Substitutions in a nanobody against a Dyadobacter NlpE N-terminal domain-containing protein

Target sequence, possibly one domain of the protein: MKKFIWLPFLVLASWAASGWNKPGHVVSPEPEIFVAATPCDAVPRHLLAIPTDLDCEMIKWRLTLRRDPRNLGRDDFKLQYTYGMTRPGTQGFMNDGFSKEISGKWVISKNTGKLPGKQVFTLQPATSQYPIVLLQMSDRMLHLLDTQGNLMIGNAGFSYTFNKQNANL

Starting nanobody: QVQLQESGGGLVQAGGSLRLSCKASGITLSESAVTWYRQAPGKERELVALILGEFIISTVDSVKGRFTISRDNVQNTVYLEMNNLKPEDTAVYYCNAKSNESRGDYWGQGTQVTVSS

Computed backbone of the complex, before any changes:
């Protein structure tokens, strides 16, 4: 007497295959990365919550911007920064510096004030901190604004210009 | 005590105009980052316009040419002038001010804008 056991193929396999057939939901534009090495002045200390009494010469910034042109409400940023005193003769920090990360939403808008027609990048940190506002100088360059919307002015060693990083760097 | 009071919302026909006001007490808006946001039912809140000092007066592409943000420093009031209104502009509009000095983050209660066909 042959025992025929019908093993029901689990319907669960079709659900997994169904989820895997949505390639448009997994394909996102490559994130844009902008980097800067700025002075550790009062304005960036305020924006990044760096203590005013800390010895600090330089801030290295790595800004990662994600943009989904199909869903503008999902544009996220990640800002990694390291700050402290520099090691002379290098581009590094004494004692590796202090490293922090903030994240949130960001938006592009068009300026109609001074320098009309330029795009404005507004970073809204998730922690309700003051917005970080950058003026687009070119498709590869952003520039930090102060809390009055003026271009930040650097010094002999550092500027407030953020440069777009190539994807392989 | 900081207060932001929005006003000027209401019902308007498509193609019409409204002027929203955000009057502040307890902070100075000329020393703040002032933003208009809107939130339609079932959607995330989105930035519409930013004013920062006199250098940055900006609007997002979806309202470019139709909306204008401005500030009256004497009245301590920020405005959103909305022209050529469309049904998709229907939302609650919020004024947000982030103070430079105190790091305060302040919101108004919102004002409803409804644009009918």
């Amino acid at each position: 007497m042959k025992k025929f056991i019908w093993l029901p193929f689990l319907v669960l396999a079709s659900w997994a295959a169904s989820g895997w057939n949505k390639p448009g939901h997994v394909v996102s534009p490559e994130p844009e990365i902008f980097v800067a090495a700025t002075p550790c002045d009062a304005v960036p200390r305020h924006l990044l919550a760096i203590p005013t009494d800390l010895d600090c010469e330089m801030i290295k910034w790595r800004l990662t911007l994600r943009r989904d042109p199909r869903n503008l409400g999902r544009d996220d940023f990640k800002l990694q920064y390291t700050y402290g005193m520099t090691r002379p003769g290098t581009q590094g920090f004494m004692n590796d510096g202090f490293s922090k990360e903030i994240s949130g939403k960001w938006v592009i808008s068009k300026n109609t004030g001074k320098l009309p027609g330029k795009q404005v990048f507004t970073l809204q940190p998730a922690t309700s901190q003051y917005p970080i506002v950058l003026l687009q100088m070119s498709d590869r360059m952003l520039h930090l604004l102060d809390t009055q919307g003026n271009l930040m002015i650097g010094n002999a060693g550092f500027s407030y210009t953020f440069n777009k990083q190539n994807a392989n760097l | 005590q900081v207060q932001l009071q929005e006003s000027g919302g209401g019902l308007v026909q498509a193609g019409g105009s409204l002027r929203l006001s955000c009057k502040a007490s307890g902070i100075t808006l000329s020393e703040s980052a002032v933003t208009w946001y809107r939130q339609a039912p079932g959607k995330e809140r989105e930035l519409v316009a930013l004013i920062l000092g006199e250098f940055i007066i900006s609007t997002v592409d979806s309202v470019k040419g139709r909306f204008t943000i401005s500030r009256d420093n004497v009245q301590n009031t920020v405005y959103l002038e909305m022209n050529n209104l469309k049904p998709e502009d229907t939302a609650v509009y919020y004024c947000n001010a982030k103070s430079n000095e105190s790091r305060g983050d302040y919101w108004g209660q919102g004002t409803q804008v409804t644009v009918s066909s």

The site consists of target strands around V107 and Q124, loops around T112, Y130 and T147, and a helix carrying H46. The nanobody meets it with all three CDRs and part of its framework. Numbering is sequential along each chain and follows no antibody scheme.

All structures and binding outcomes here are computed estimates, and none has been measured. Each step modifies the parent sequence, meaning the best design so far. Substituted residues always belong to the nanobody.

1. S32T+D105E alters a CDR1 serine that grazes target Y130 and a CDR3 aspartate resting against target S128. Predicted affinity decreases sharply. The variant cannot be placed reliably on the target, so contacts cannot explain why such conservative changes cost so much.

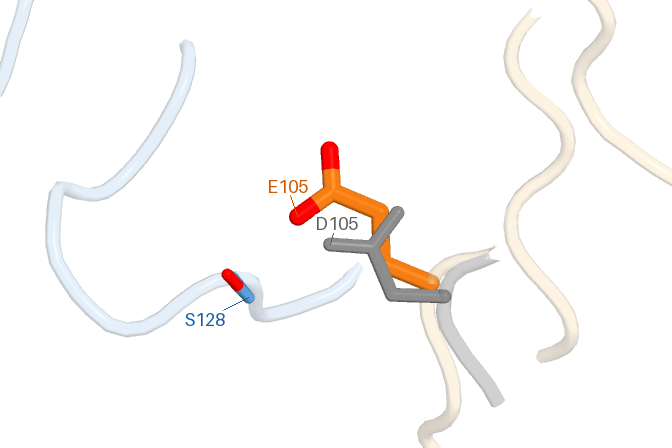
D105E near target S128, with the variant laid onto the parent's pose (old side chain gray, new one orange, target residues blue). Throughout, dashed lines are the polar contacts of just the one model drawn; the text goes by what most predictions agree on, which may be fewer bonds.

2. F55D+I56L+R103S changes F55, which lies against target K114 and G149, I56, against target V120, and R103, against target H46. The calculation strongly disfavors it and finds no dependable binding arrangement. Replacing an interface ring with a charge may be costly, but any of the three could be responsible.

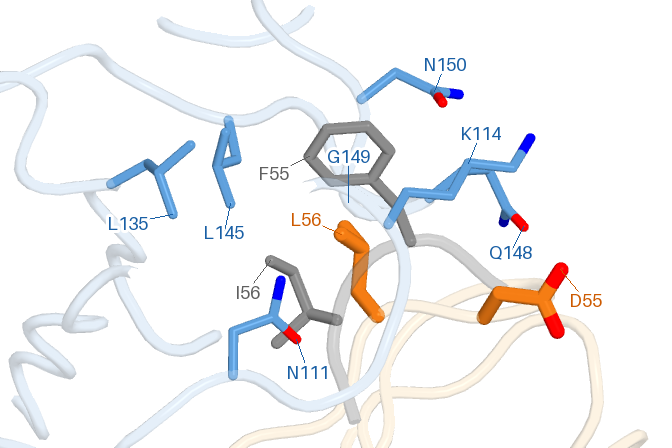
I56L and F55D laid onto the parent's pose, near target N111, K114 and G149.

3. E54P+K98R+N100L replaces E54, just reaching target G113, K98, touching target S128, and N100, hydrogen-bonded to target H46 and T147. Predicted affinity increases, and this becomes the parent sequence. R98 hydrogen-bonds to the backbone of target P125, T127 and Q129, L100 sits against target H46, Y130 and T147, and nanobody I57 gains a backbone bond with target K110. Arginine's branched tip suits a loop offering several carbonyls, and proline may stiffen CDR2, though neither effect is isolated.

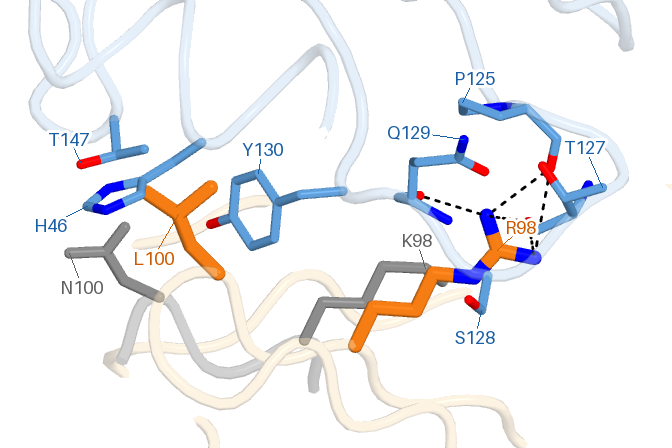
K98R and N100L with target H46, P125, T127 to Y130, and T147.

4. F55G+I57A trims two CDR2 residues whose backbones bond to target T112 and K110, respectively. The pair is predicted to be harmless but brings no gain, so the parent stays. G55 has no stable contact, A57 only skims the target, and nanobody I56 loses packing. The contacts do not explain why these losses are tolerated.

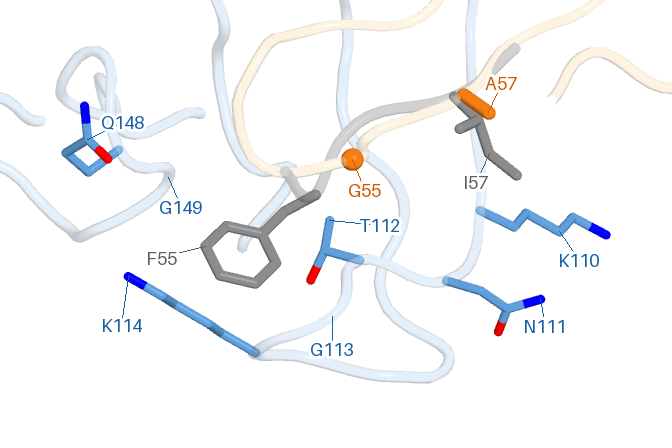
F55G and I57A beside target K110 to K114, Q148 and G149.

5. G53Y+I57L enlarges a glycine at the edge of target Y130 and reshapes the isoleucine that meets target K110 and T112. The variant ranks lower. Y53 reaches target T147 and Q148, but L57 lacks the backbone bond to K110. The added ring may push CDR2 out of alignment, or leucine may fit less well.

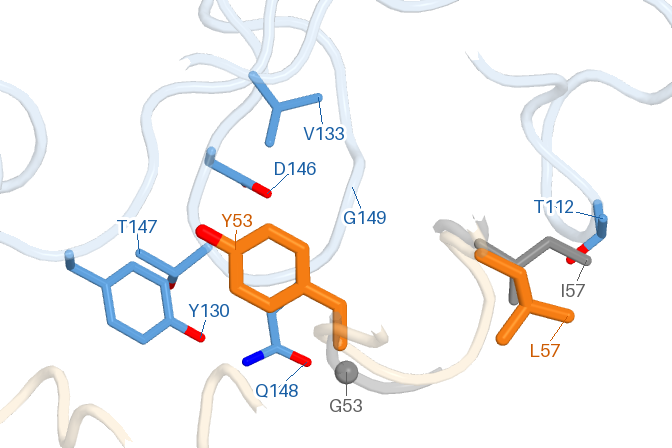
G53Y and I57L near target T112, Y130, T147 and Q148.

6. T35R+L50A+L52G replaces a threonine hydrogen-bonded to target Q124 and leucines covering target T122 and P131. This is expected to be a much weaker binder, and no credible complex emerges. Crowding at Q124 and lost hydrophobic packing are both plausible causes.

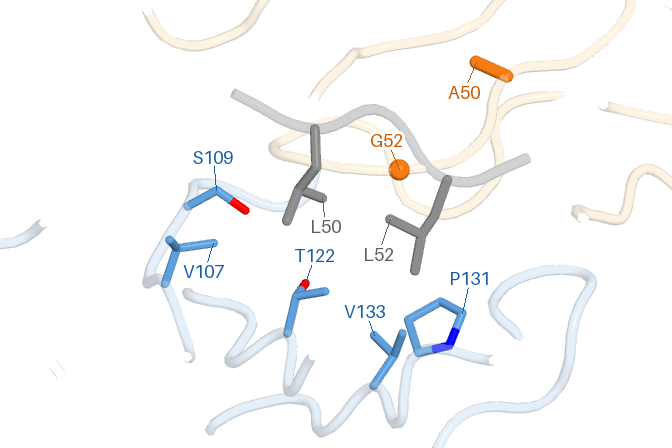
L52G and L50A with target V107, T122, P131 and V133.

7. T35Y+R98N changes that same threonine and the arginine holding the backbone of target P125, T127 and Q129. It ranks far lower, again without a trustworthy placement. Tyrosine may be too large beside target Q124, and asparagine too short to span the loop.

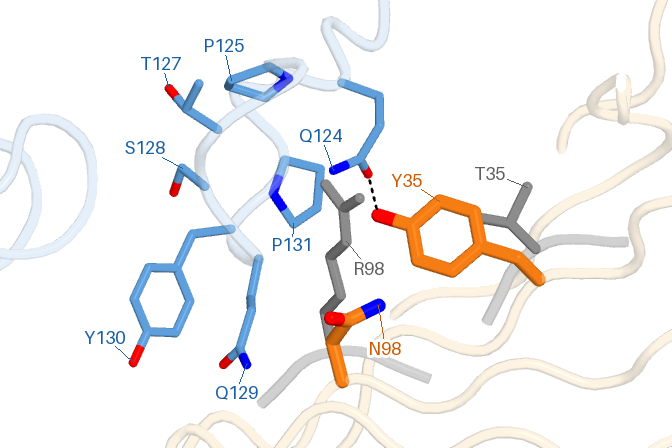
R98N and T35Y with target Q124, P125 and T127 to P131.

8. S58G removes a CDR2 side chain that hydrogen-bonds to the backbone of target I108 and touches target S109. The calculation favors it, and it joins the parent sequence. G58 makes only light contact, while nanobody P54 gains a backbone hydrogen bond to target T112 and nanobody D61 reaches target N71. This lone substitution earns the credit, perhaps because glycine's small size or flexibility lets its neighbors settle.

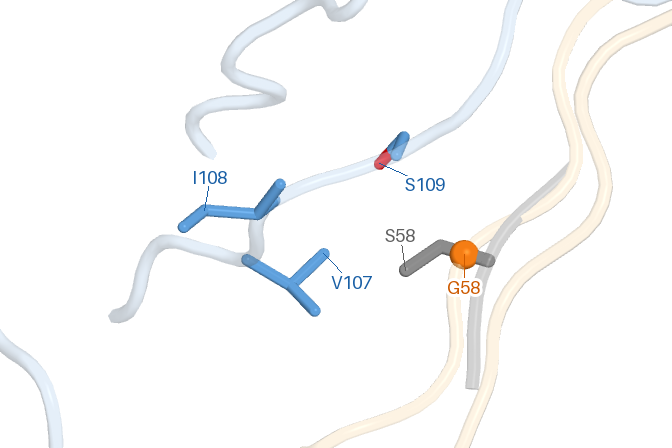
S58G opposite target V107, I108 and S109.

9. N96Y+R98Q+R103Q alters CDR3 where N96 hydrogen-bonds to target Q124, R98 grips the target loop, and R103 touches target H46. Predicted affinity decreases. Both glutamines find hydrogen bonds, but Y96 makes little contact, and neither it nor nanobody Y37 bonds to Q124. The new bonds apparently do not compensate for the disturbed network.

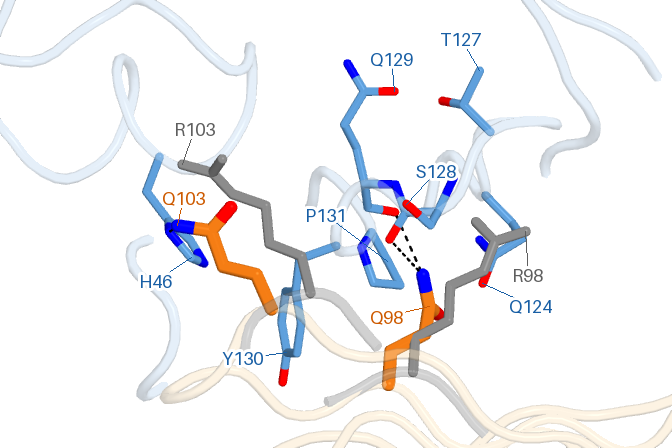
R98Q and R103Q with target H46, Q124 and T127 to P131.

10. I57V+R98G shortens the residue paired with target K110 and removes the arginine side chain from the target's S128 loop. The combination is predicted to be very harmful. V57 keeps its backbone bond, whereas G98 merely brushes target Y130, making the lost arginine bonds the likelier cause.

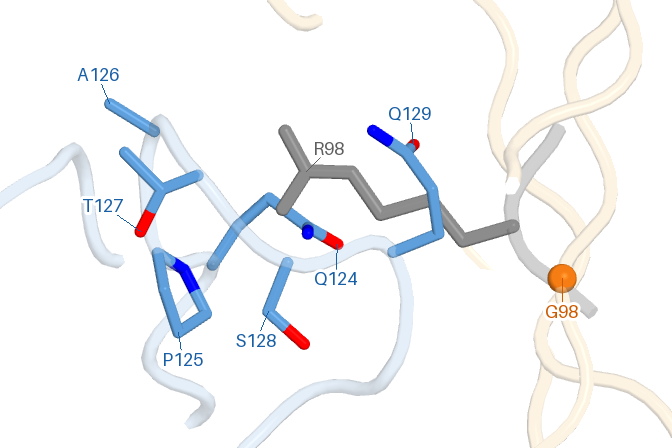
R98G beside target Q124 to Q129.

11. A33G+L100D changes two residues touching target Y130, with A33 also meeting target P131 and L100 target H46 and T147. Predicted affinity falls steeply. The nanobody shifts, both new residues bond to the backbone of target T147, and nanobody T35 loses its bond to target Q124. The surface around Y130 probably prefers nonpolar cover to a carboxylate.

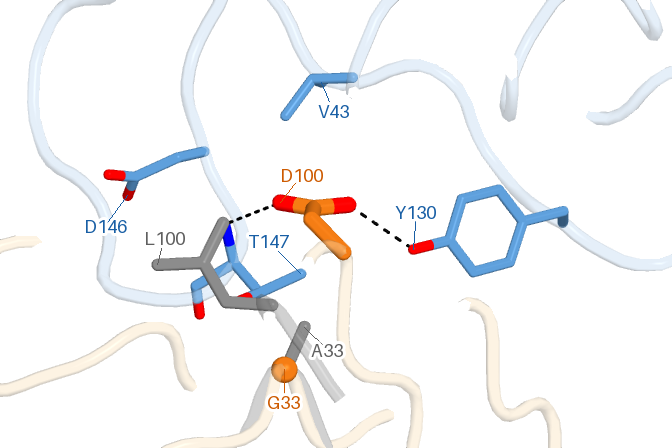
L100D and A33G near target V43, Y130, D146 and T147, with the old binder laid onto the new pose.

12. F55V+D105S shrinks a ring lying against target Q148 and G149 and removes a charge beside target S128. The ranking is essentially unchanged, and the parent is kept. V55 preserves the backbone bonds to target T112, and S105 still touches S128. As in step 4, the ring at 55 appears dispensable.

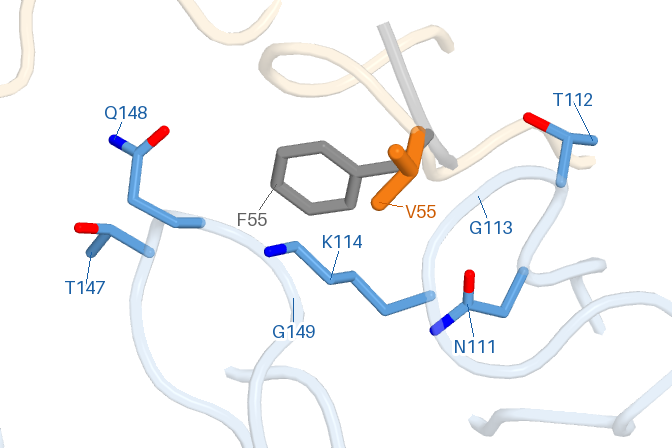
F55V with target N111 to K114 and T147 to G149.

13. L52V+I57E replaces a leucine contacting target T122 and P131 and the isoleucine backbone-bonded to target K110. The variant is expected to be a stronger binder and becomes the parent sequence. V52 nestles against target Y130, P131 and V133, while E57 keeps the backbone bond and lies along target K110 and T112. Valine may fit the hydrophobic patch better, and glutamate may suit the nearby lysine, although no salt bridge is modelled.

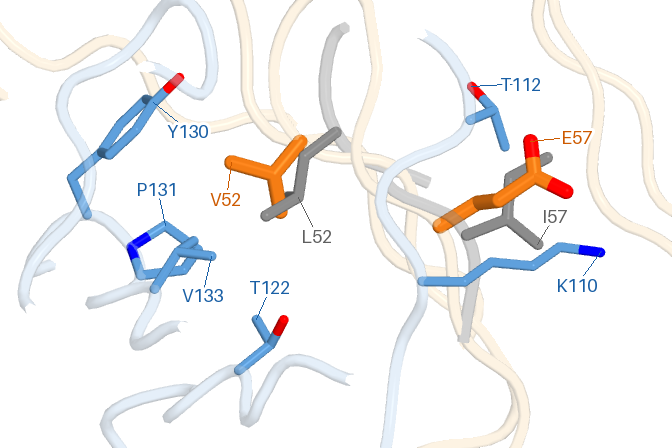
L52V and I57E with target K110, T112, T122, Y130, P131 and V133.

14. F55L+I56L changes F55, against target G113 and K114, and I56, against target N111, V120 and V133. It ranks far lower. L55 lacks the backbone bonds to target T112, and L56 keeps the valine contacts but loses N111. Earlier parents tolerate glycine or valine at 55, and I56L also appears in step 2, so suspicion falls on losing isoleucine's beta-branched shape. No step tests that alone.

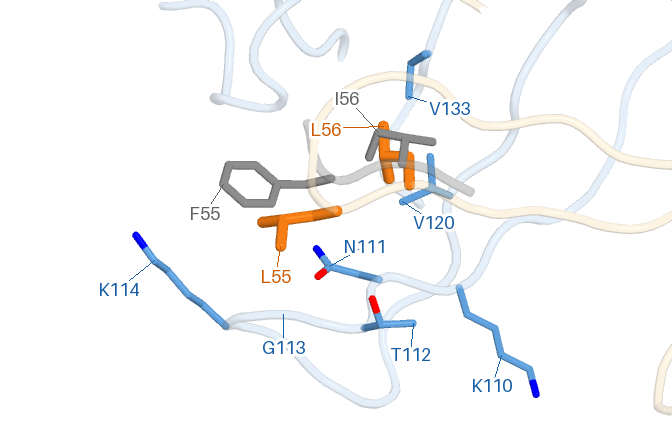
F55L and I56L with target K110 to K114, V120 and V133.

15. G53L+R98M+D105F puts hydrophobic side chains in place of the glycine near target Y130 and T147, the loop-binding arginine, and the aspartate on target S128. The calculation heavily disfavors it. All three make contact, but the arginine's hydrogen bonds disappear, as do those from nanobody T35 and Y37 to target Q124. Nonpolar contact seems a poor replacement on this polar surface.

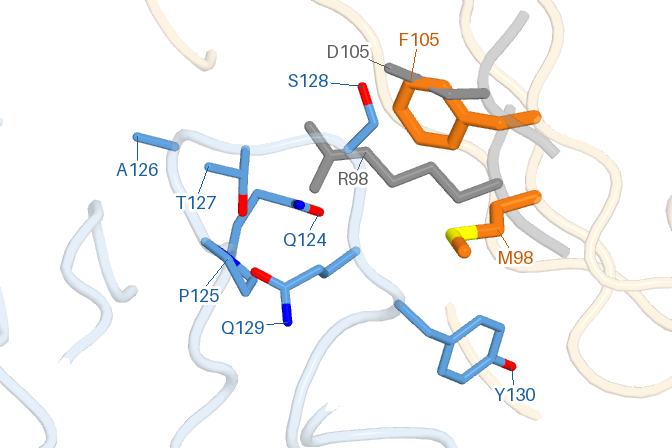
R98M and D105F beside target Q124 to Y130.

16. S32R+R98V+L100K changes the serine skimming target Y130, the arginine on the target's S128 loop, and the leucine against target H46, L47 and Y130. A weaker binder is predicted. R32 adds little, K100 does not retain the L47 contact, and V98 touches the loop without hydrogen-bonding to it. Losing the arginine probably contributes again.

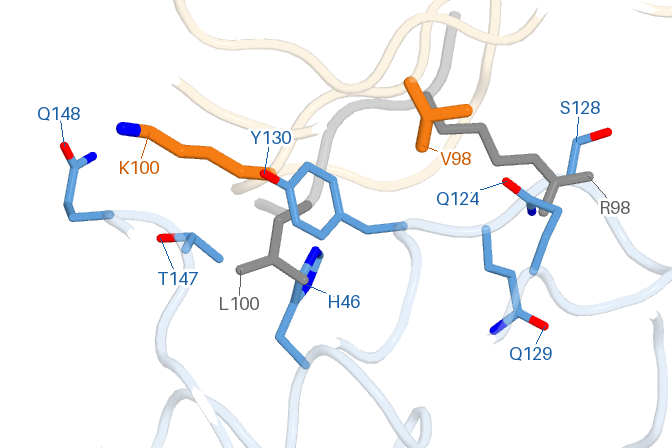
R98V and L100K with target H46, Q124, S128 to Y130, and T147.

The best design overall comes from step 13. It carries L52V+E54P+I57E+S58G+K98R+N100L, and its predicted affinity is far higher than at the start, with a confidently modelled interface.

Final nanobody: QVQLQESGGGLVQAGGSLRLSCKASGITLSESAVTWYRQAPGKERELVALIVGPFIEGTVDSVKGRFTISRDNVQNTVYLEMNNLKPEDTAVYYCNARSLESRGDYWGQGTQVTVSS

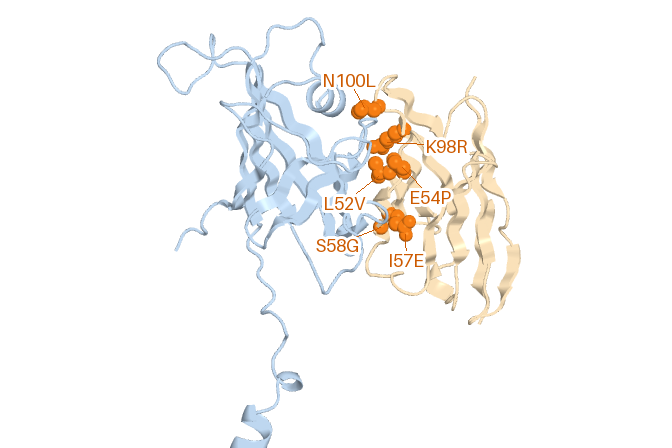
The final complex, with the target pale blue, the nanobody pale orange, and side chains that differ from the start as orange spheres.

The predictions favor a binder with arginine at 98, hydrogen-bonding to the backbone of target P125, T127 and Q129. Every variant replacing it ranks lower, although each carries other substitutions too. Nearby, they favor keeping the hydroxyls of nanobody T35 and Y37 on target Q124. The surface around target Y130 suits modest nonpolar side chains, supplied by nanobody A33, V52 and L100.

In CDR2, the favored design has proline at 54, isoleucine at 56 against target V120 and V133, glutamate at 57 along target K110, and glycine at 58, the only gain traced to a single substitution. Position 55 can accept smaller residues. The calculation disfavors combinations that add bulk at 35, 53 or 105, strip the side chains at 50 and 52, put leucine at 56, or place a charge at 100.